User: Here are the two chains, starting with the target, nuclear receptor 2C2-associated protein.
Target sequence: MVTSVLSSVTISRVSSVLNRDVKQFGKQFLFDGREETCWNSDQGSCQWVLMEFPQNVLVSQIHLQFQGGFSCQTCALEGCYKDGELVKIADFYPEDTNTLQKFTFAEQSVSKLRVSFLNSTDFFGRITLYHLDVLG
Starting binder, an 89-residue minibinder: MVKKLLREILKMMREELKGKVTGEPVSKSEEKRLKNPKMLMIDILKNPVEGVSEEEIIQKFKKMFEELSPKQQKKRIQLFEEELEELEK

Structure prediction before any mutation:
């Protein structure tokens, strides 16, 4: 049985926010449990979400819900062991739809996770993400 | 022209919804979610990307629109109609 580790996140950052309008589209909307709120990135070639934990946590699953048309061809997951460099954990290939998508990977012990969204399906490289969860 | 393309998109949306039962109005949360795609997509109409045809843009709007329920489609059309009115002022 896997459970969310998001309650342990102490720091989160995102690559960008559309028009810097954090009040409407900021990172907090990834985690608030509301279906209508989202993180909207600004334009650009590489968008990402970084999560930091106060201690190492075990993770093995990630949940993503995009806005179709503003998703990506490849999600790259990286983690940090013992405050070292971010290391590749896995790549995922989501569908360009609005549905909640779940991806499993080999269990890792990490203090930081970065999810990078490569090759956005938006013409400007934007990502719209309604929900993000990490489980272990 | 932004207005011309927006009118073509509205025509496509109206044809897709034609004959469907829309039911109850969307909730406030559904409305807020529908406004997000409208905001992001309007930027592409105003800021053309080199190498992206009008046909590709219309197909993207169509794909996103087809994912919506009939009540959501009705609201999406209303939001696009409001945008067109604003541009015509």
Where does the binder sit?

Reply: Mostly on target loops, using its second and third helices and the loop between them. Binder helix 2 runs past the target's E36, F25, F70, R126 and Y130. The connecting loop meets the target's F123 and F124, and helix 3 reaches G68, G69, T97, N98 and T121. Everything here, structures and outcomes alike, is computed by a structure prediction model; no experiment has tested any of it.

User: Take V52L first. V52 is in the binder's connecting loop and packs against the target's F123. Can the V52L variant out-bind the baseline?

Reply: No, it is predicted to fall far short, so the starting design remains the baseline. The model finds no placement for L52 that it trusts. The contacts don't explain why: leucine is nonpolar like valine, only slightly larger.

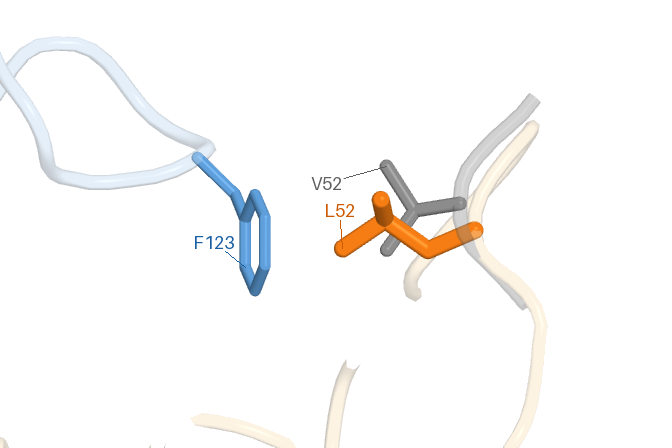
V52L in the binder, laid onto the earlier design's pose, beside target residue F123; old side chain gray, new one orange, target blue. These views use one predicted model apiece and draw its polar contacts as dashes; only those that persist from model to model count as bonds in the text.

User: The next step combines K32L, R33E, P37M and E67A. In the baseline, K32 and R33 lie against the target's E36, with R33 also on Y130. P37 touches Q67. On helix 3, E67 packs on T97 and N98 and hydrogen-bonds to N98's backbone. Would you expect this set to help the binder engage the target?

Reply: No, it is predicted to hinder engagement, and the baseline stays. None of the four new side chains gets a reliable placement. Losing two positive charges beside the acidic E36, one of them to a negative glutamate, probably costs something, but the replacements came together and can't be judged singly.

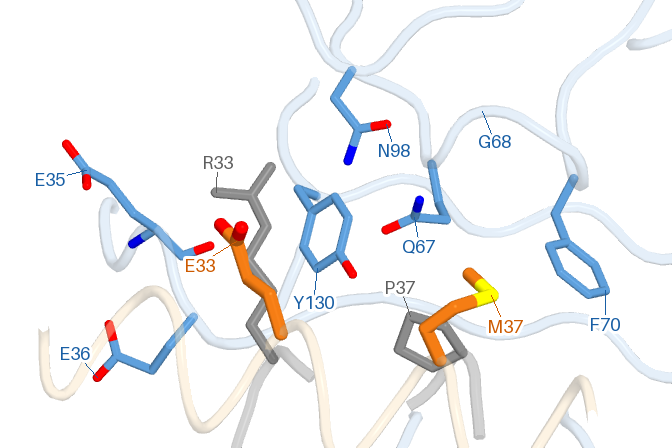
R33E and P37M in the binder, near target residues E35, E36, Q67, G68, F70, N98 and Y130.

User: Now K60N alone. K60, on helix 3, hydrogen-bonds to the backbone of the target's G69 and T121 and packs on G69 and F123. Would this replacement help or hurt the interaction?

Reply: Hurt, and badly, according to the prediction. The baseline is unchanged. N60 has no dependable contacts in the model. Asparagine is shorter than lysine and uncharged, so it may not reach what K60 reaches.

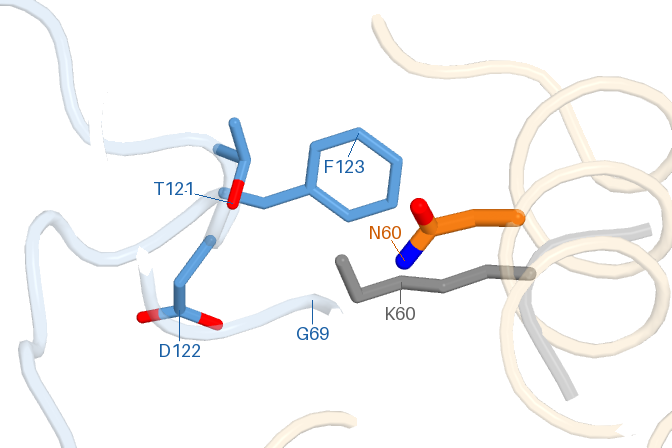
K60N in the binder, near target residues G69, T121, D122 and F123.

User: Then K32N, R33K, D43V and N47M together. K32 and R33 are the pair beside E36, D43 forms a salt bridge with the target's R126, and N47 packs on F124. Does this set reduce the binder's affinity?

Reply: Yes, predicted affinity seems to drop a long way, so the baseline holds. Again the model settles on no position for the new side chains. D43V removes the negative charge that pairs with R126, a likely loss, though its share can't be separated from the other three.

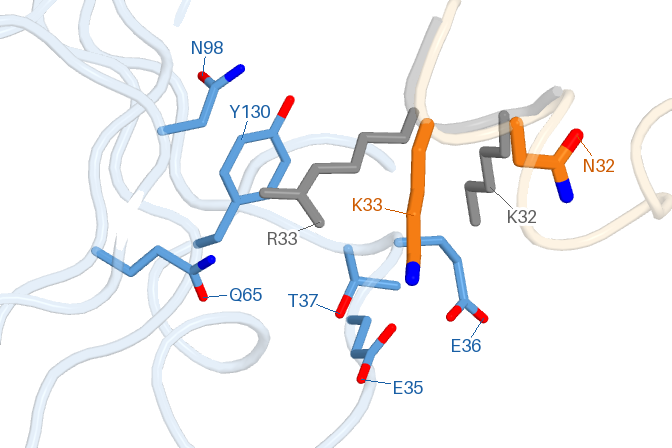
R33K and K32N in the binder, laid onto the earlier design's pose, near target residues E35, E36, T37, Q65, N98 and Y130.

User: Next come S29A, P37H, V52P and M64I. S29 sits on the target's E36, P37 on Q67, V52 on F123, and M64, in helix 3, on G68 and F70. Does the set improve, impair or maintain binding?

Reply: It likely improves it, by a large predicted margin, and all four replacements enter the baseline. H37 hydrogen-bonds to Q67 and to G68's backbone, and packs on Q67 and F70. A29 touches E35, P52 stays on F123, and I64 rests on G69. Elsewhere, R33 gains a hydrogen bond to Q65, M39 meets F25, and K60 forms a salt bridge with D96. L40 loses L18, and K60 loses its bond to G69's backbone. The added polar contacts may help, but no single replacement can claim the gain.

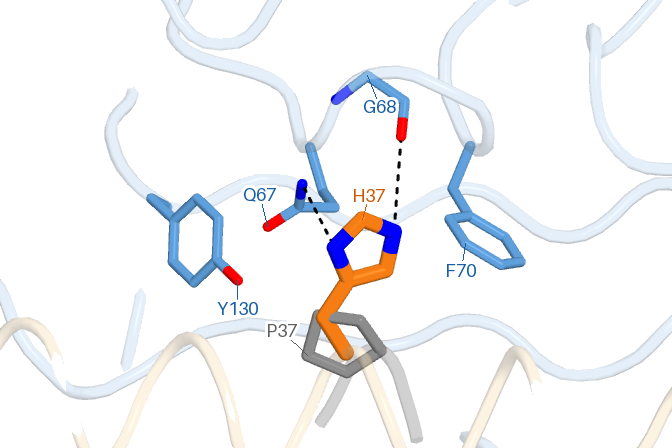
P37H in the binder, near target residues Q67, G68, F70 and Y130.

User: From that new baseline, E67L. E67 now packs only on the target's T97. Can the E67L variant out-bind the baseline?

Reply: Yes, it is predicted to do better, and L67 is carried forward. The leucine packs on G68 as well as T97, while K60 no longer packs on G69. A nonpolar side chain probably suits this packing role better than a charged one.

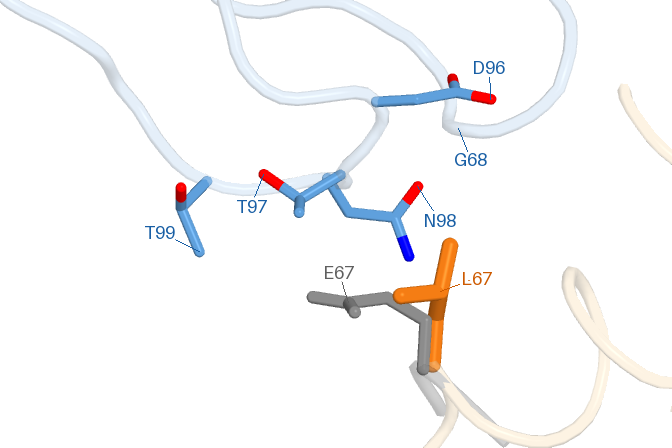
E67L in the binder, near target residues G68, D96, T97, N98 and T99.

User: I44T next. I44 faces the target's F123 and F124 from helix 2. Would you expect threonine to help engagement?

Reply: No, predicted engagement seems unaffected, and I44 stays in the baseline. T44 still packs on both phenylalanines and adds a hydrogen bond to R126. E56 also reaches F123, but L40 loses its packing on R126, M41 leaves F70 and V49 leaves F124. The gains and losses may roughly cancel.

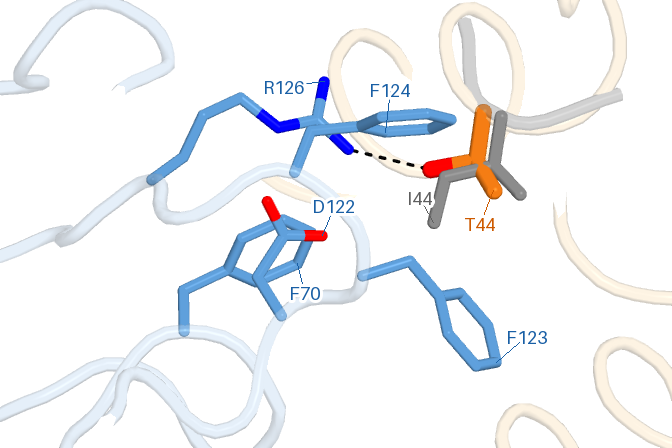
I44T in the binder, near target residues F70, D122, F123, F124 and R126.

User: Now K32R, M39K, L40E and I44L. K32 packs on the target's E36, M39 on F25, and I44 on F123 and F124. L40 packs on F70 and R126, and its backbone hydrogen-bonds to R126. Help or hurt?

Reply: Hurt, with a large predicted loss; the baseline stands. R32 and L44 keep their predecessors' contacts. K39 makes only marginal contact, with Q24. E40 holds on to F70 and hydrogen-bonds to N40 and T128, but L40's contacts with R126 go. M41 also loses F70, H37 its bond to G68's backbone, and K60 its salt bridge with D96, though K60 regains G69's backbone. Putting charges where two nonpolar side chains packed is a plausible cost, but not an isolated one.

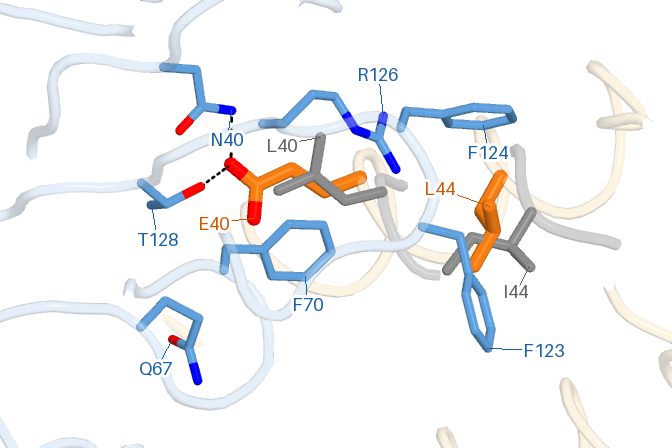
L40E and I44L in the binder, near target residues N40, Q67, F70, F123, F124, R126 and T128.

User: What about I57V? I57, on helix 3, is only marginally in contact with F123. Does valine reduce the binder's affinity?

Reply: No, predicted affinity seems steady, and I57 is kept. V57 packs on F123 a little more clearly. The two side chains are both nonpolar and close in size, which probably explains the small effect.

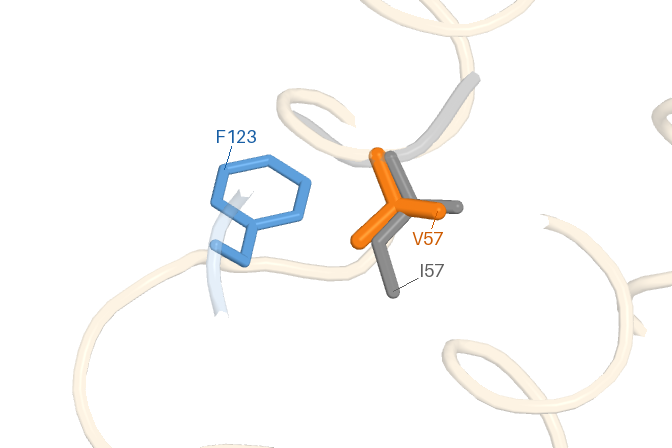
I57V in the binder, beside target residue F123.

User: P52L puts leucine back into the connecting loop, where P52 packs on F123. Would it improve, impair or maintain binding?

Reply: It likely maintains it, by this prediction, and P52 stays. L52 also packs on F123, though K60 loses its salt bridge with D96. Leucine at this position fell far behind in the starting design, so its predicted effect seems to depend on the surrounding sequence.

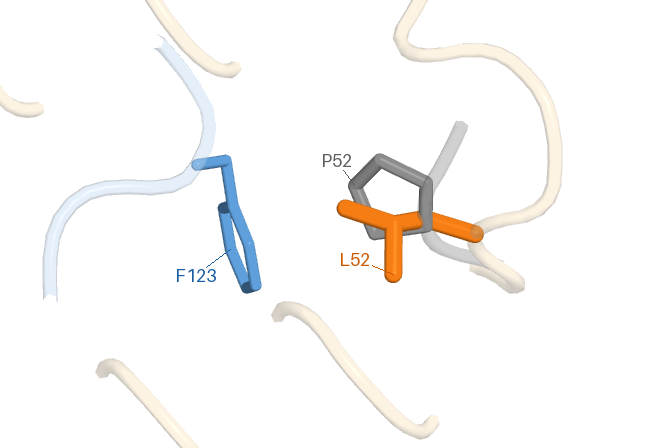
P52L in the binder, beside target residue F123.

User: Return to position 44, this time I44F. I44 still packs on F123 and F124. Can the phenylalanine variant out-bind the baseline?

Reply: No, it is predicted to fall short, and I44 remains. F44 touches the same two phenylalanines, but M41 loses F70, H37 loses G68's backbone and K60 loses D96. The larger aromatic ring may disturb its neighbors.

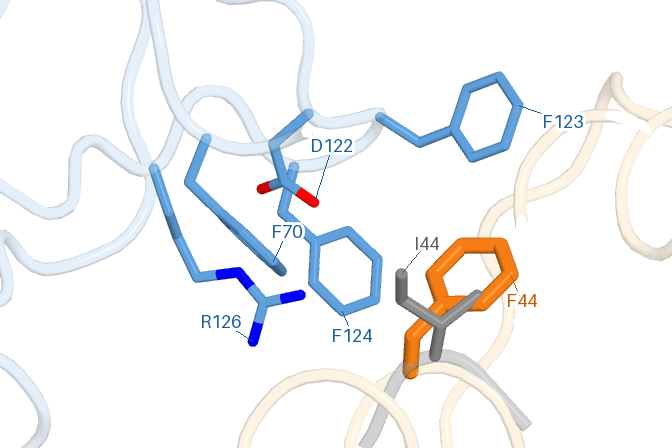
I44F in the binder, near target residues F70, D122, F123, F124 and R126.

User: D43E, then. D43 holds the salt bridge to R126. Would glutamate help the binder engage the target?

Reply: No, predicted engagement seems unchanged, and D43 stays. E43 has only faint contact with F124 and R126, while L40 gains packing on N40. Glutamate keeps the negative charge near R126, which may be why little is lost.

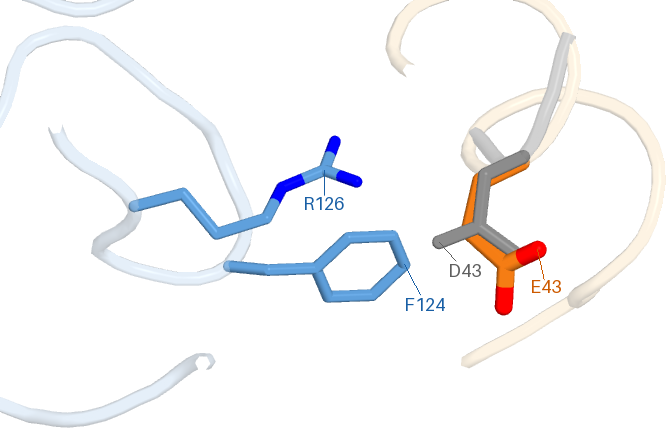
D43E in the binder, near target residues F124 and R126.

User: Next, D43S, I44A, P52I and I64L together. D43 bridges to R126, I44 covers F123 and F124, P52 packs on F123, and I64 on G69. Help or hurt?

Reply: Hurt, the model predicts, so the baseline is unchanged. S43 hydrogen-bonds to R126 but has no charge to offer it. A44 keeps F124 and loses F123. I52 stays on F123, L64 adds G68 to G69, and M41 loses F70. The lost charge and the smaller side chain at 44 are likely contributors, but they can't be separated.

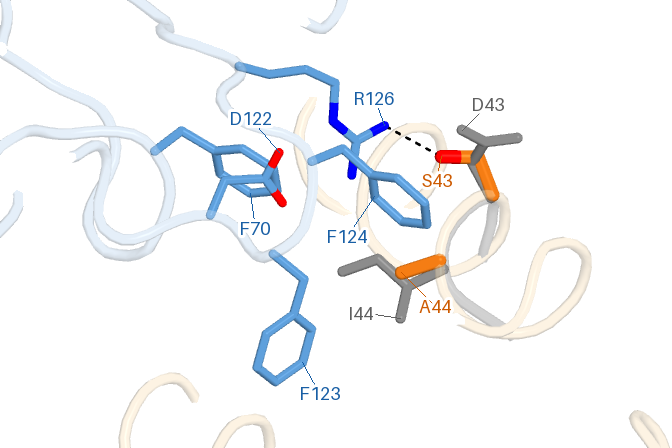
I44A and D43S in the binder, near target residues F70, D122, F123, F124 and R126.

User: Now R33L, N36D, P52K and I57T. R33 hydrogen-bonds to Q65 and to E35's backbone and packs on Y130. N36 hydrogen-bonds to the target's N40, P52 packs on F123, and I57 lies at the edge of F123. Does this set reduce affinity?

Reply: Yes, predicted affinity seems to decrease, and the baseline stays. L33 packs on E36 and Y130 without R33's hydrogen bonds. D36 loses N40 and only grazes Q24, F25 and E36. K52 keeps F123, and T57 remains marginal. K32 gains a bond to E36's backbone, while H37 loses its bonds to Q67 and G68. Less positive and more negative charge near E35 and E36 probably hurts, though four replacements are mixed here.

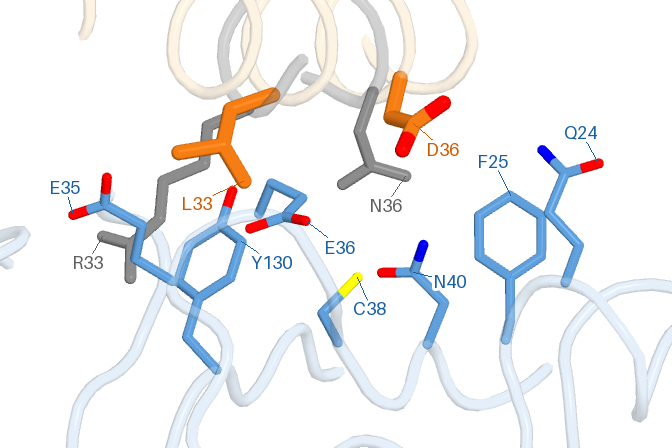
R33L and N36D in the binder, near target residues Q24, F25, E35, E36, C38, N40 and Y130.

User: H37A looks drastic. H37 hydrogen-bonds to Q67 and G68's backbone, and packs on Q67 and F70. Does alanine improve, impair or maintain binding?

Reply: It likely improves it, by this prediction, and A37 joins the baseline. A37 keeps only packing on Q67. Nearby, M39 gains L18, L40 gains N40 and I44 gains F70. The smaller side chain may let these neighbors pack better, at the price of the histidine's hydrogen bonds.

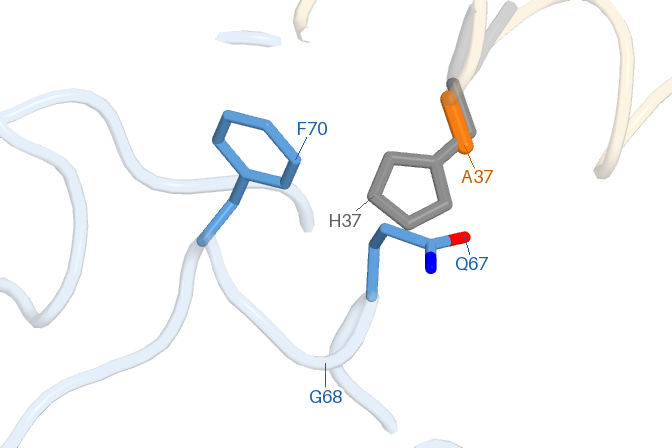
H37A in the binder, near target residues Q67, G68 and F70.

User: From there, K32R, N36S, L40F and V49I. K32 packs on E36, V49 on F124, and N36 hydrogen-bonds to N40 and Y130. L40 packs on N40, F70 and R126, with a backbone bond to R126. Can this variant out-bind the baseline?

Reply: No, it is predicted to fall short, and the baseline holds. R32 stays on E36, and F40 keeps all of L40's contacts while adding L18. S36 keeps N40 but loses Y130, I49 has no stable target contact, and R33 loses its backbone bond to Y130. A29 gains E36 and L67 gains N98. The shorter serine may be one cause, but the set doesn't isolate it.

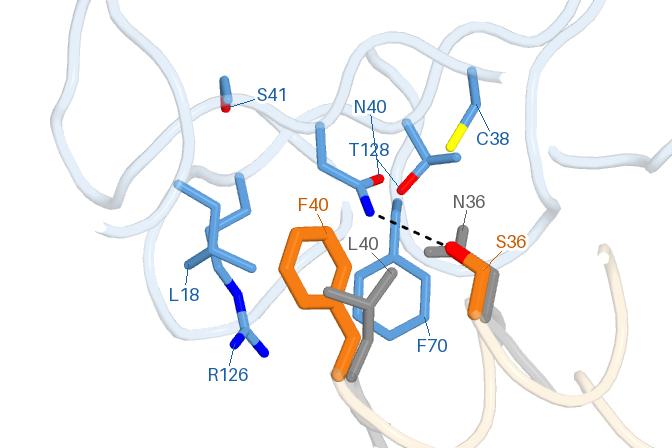
L40F and N36S in the binder, near target residues L18, C38, N40, S41, F70, R126 and T128.

User: And R33W? R33 hydrogen-bonds to Q65 and E35's backbone, packs on E35 and Y130, and its own backbone bonds to Y130. Would tryptophan help engagement?

Reply: No, it is predicted to hinder it, so R33 stays. W33 packs on Q67, N98 and Y130 and keeps the backbone bond to Y130, but the contacts with E35 and Q65 are gone, and M39 loses L18. Tryptophan is large and aromatic but lacks arginine's positive charge, a likely drawback beside E35 and E36.

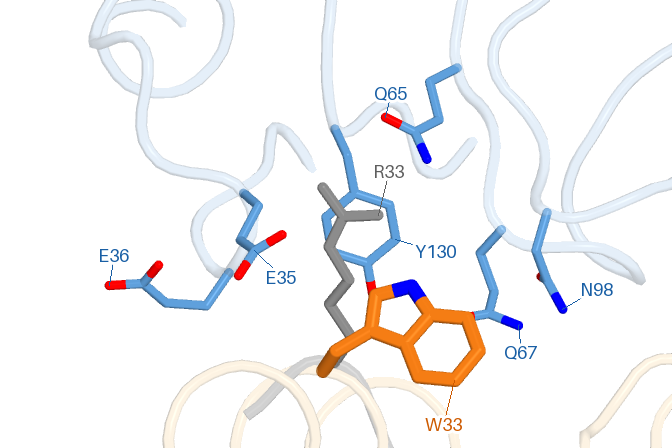
R33W in the binder, near target residues E35, E36, Q65, Q67, N98 and Y130.

User: Which design stands best overall?

Reply: The baseline that took in H37A. Against the start it carries S29A, P37A, V52P, M64I and E67L, and it is predicted to be far better.
Best design: MVKKLLREILKMMREELKGKVTGEPVSKAEEKRLKNAKMLMIDILKNPVEGPSEEEIIQKFKKIFELLSPKQQKKRIQLFEEELEELEK

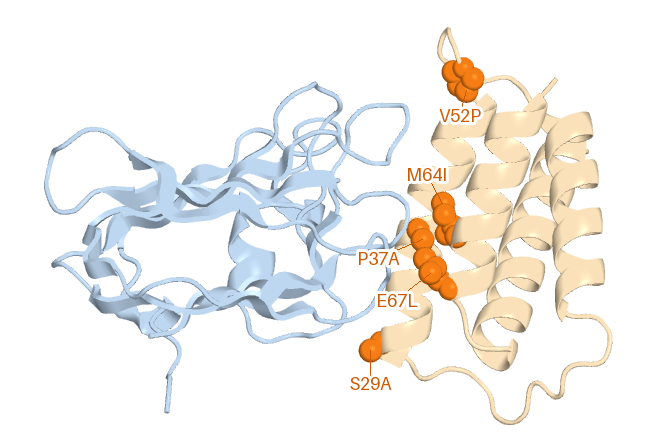
The whole final complex, target pale blue and binder pale orange, with side chains that differ from the start as orange spheres.

User: So what does this target want from a binder?

Reply: The predictions favor positive charge facing E35 and E36. R33 is the clearest case, since tryptophan alone lowers the prediction there; K32 was only changed within sets. They favor K60, whose long, charged side chain reaches T121's backbone and F123, and a negative charge at 43 for R126, where glutamate does about as well as aspartate.

Around F70, F123 and F124, they favor nonpolar side chains of moderate size. At 44, isoleucine and threonine come out about level, while phenylalanine does worse. L40 is best left alone, though its replacements were never tested singly, and the same caution covers N36, which bonds to N40 and Y130. Position 37 favors a small alanine over histidine, and 67 favors leucine over glutamate against G68 and T97. At 52, proline and leucine are about equal in the later design, and 57 accepts valine.

What to avoid, on these predictions, is losing charge at 33 or 60, or crowding position 44. A new contact is also no guarantee: several variants gained some and still fell behind.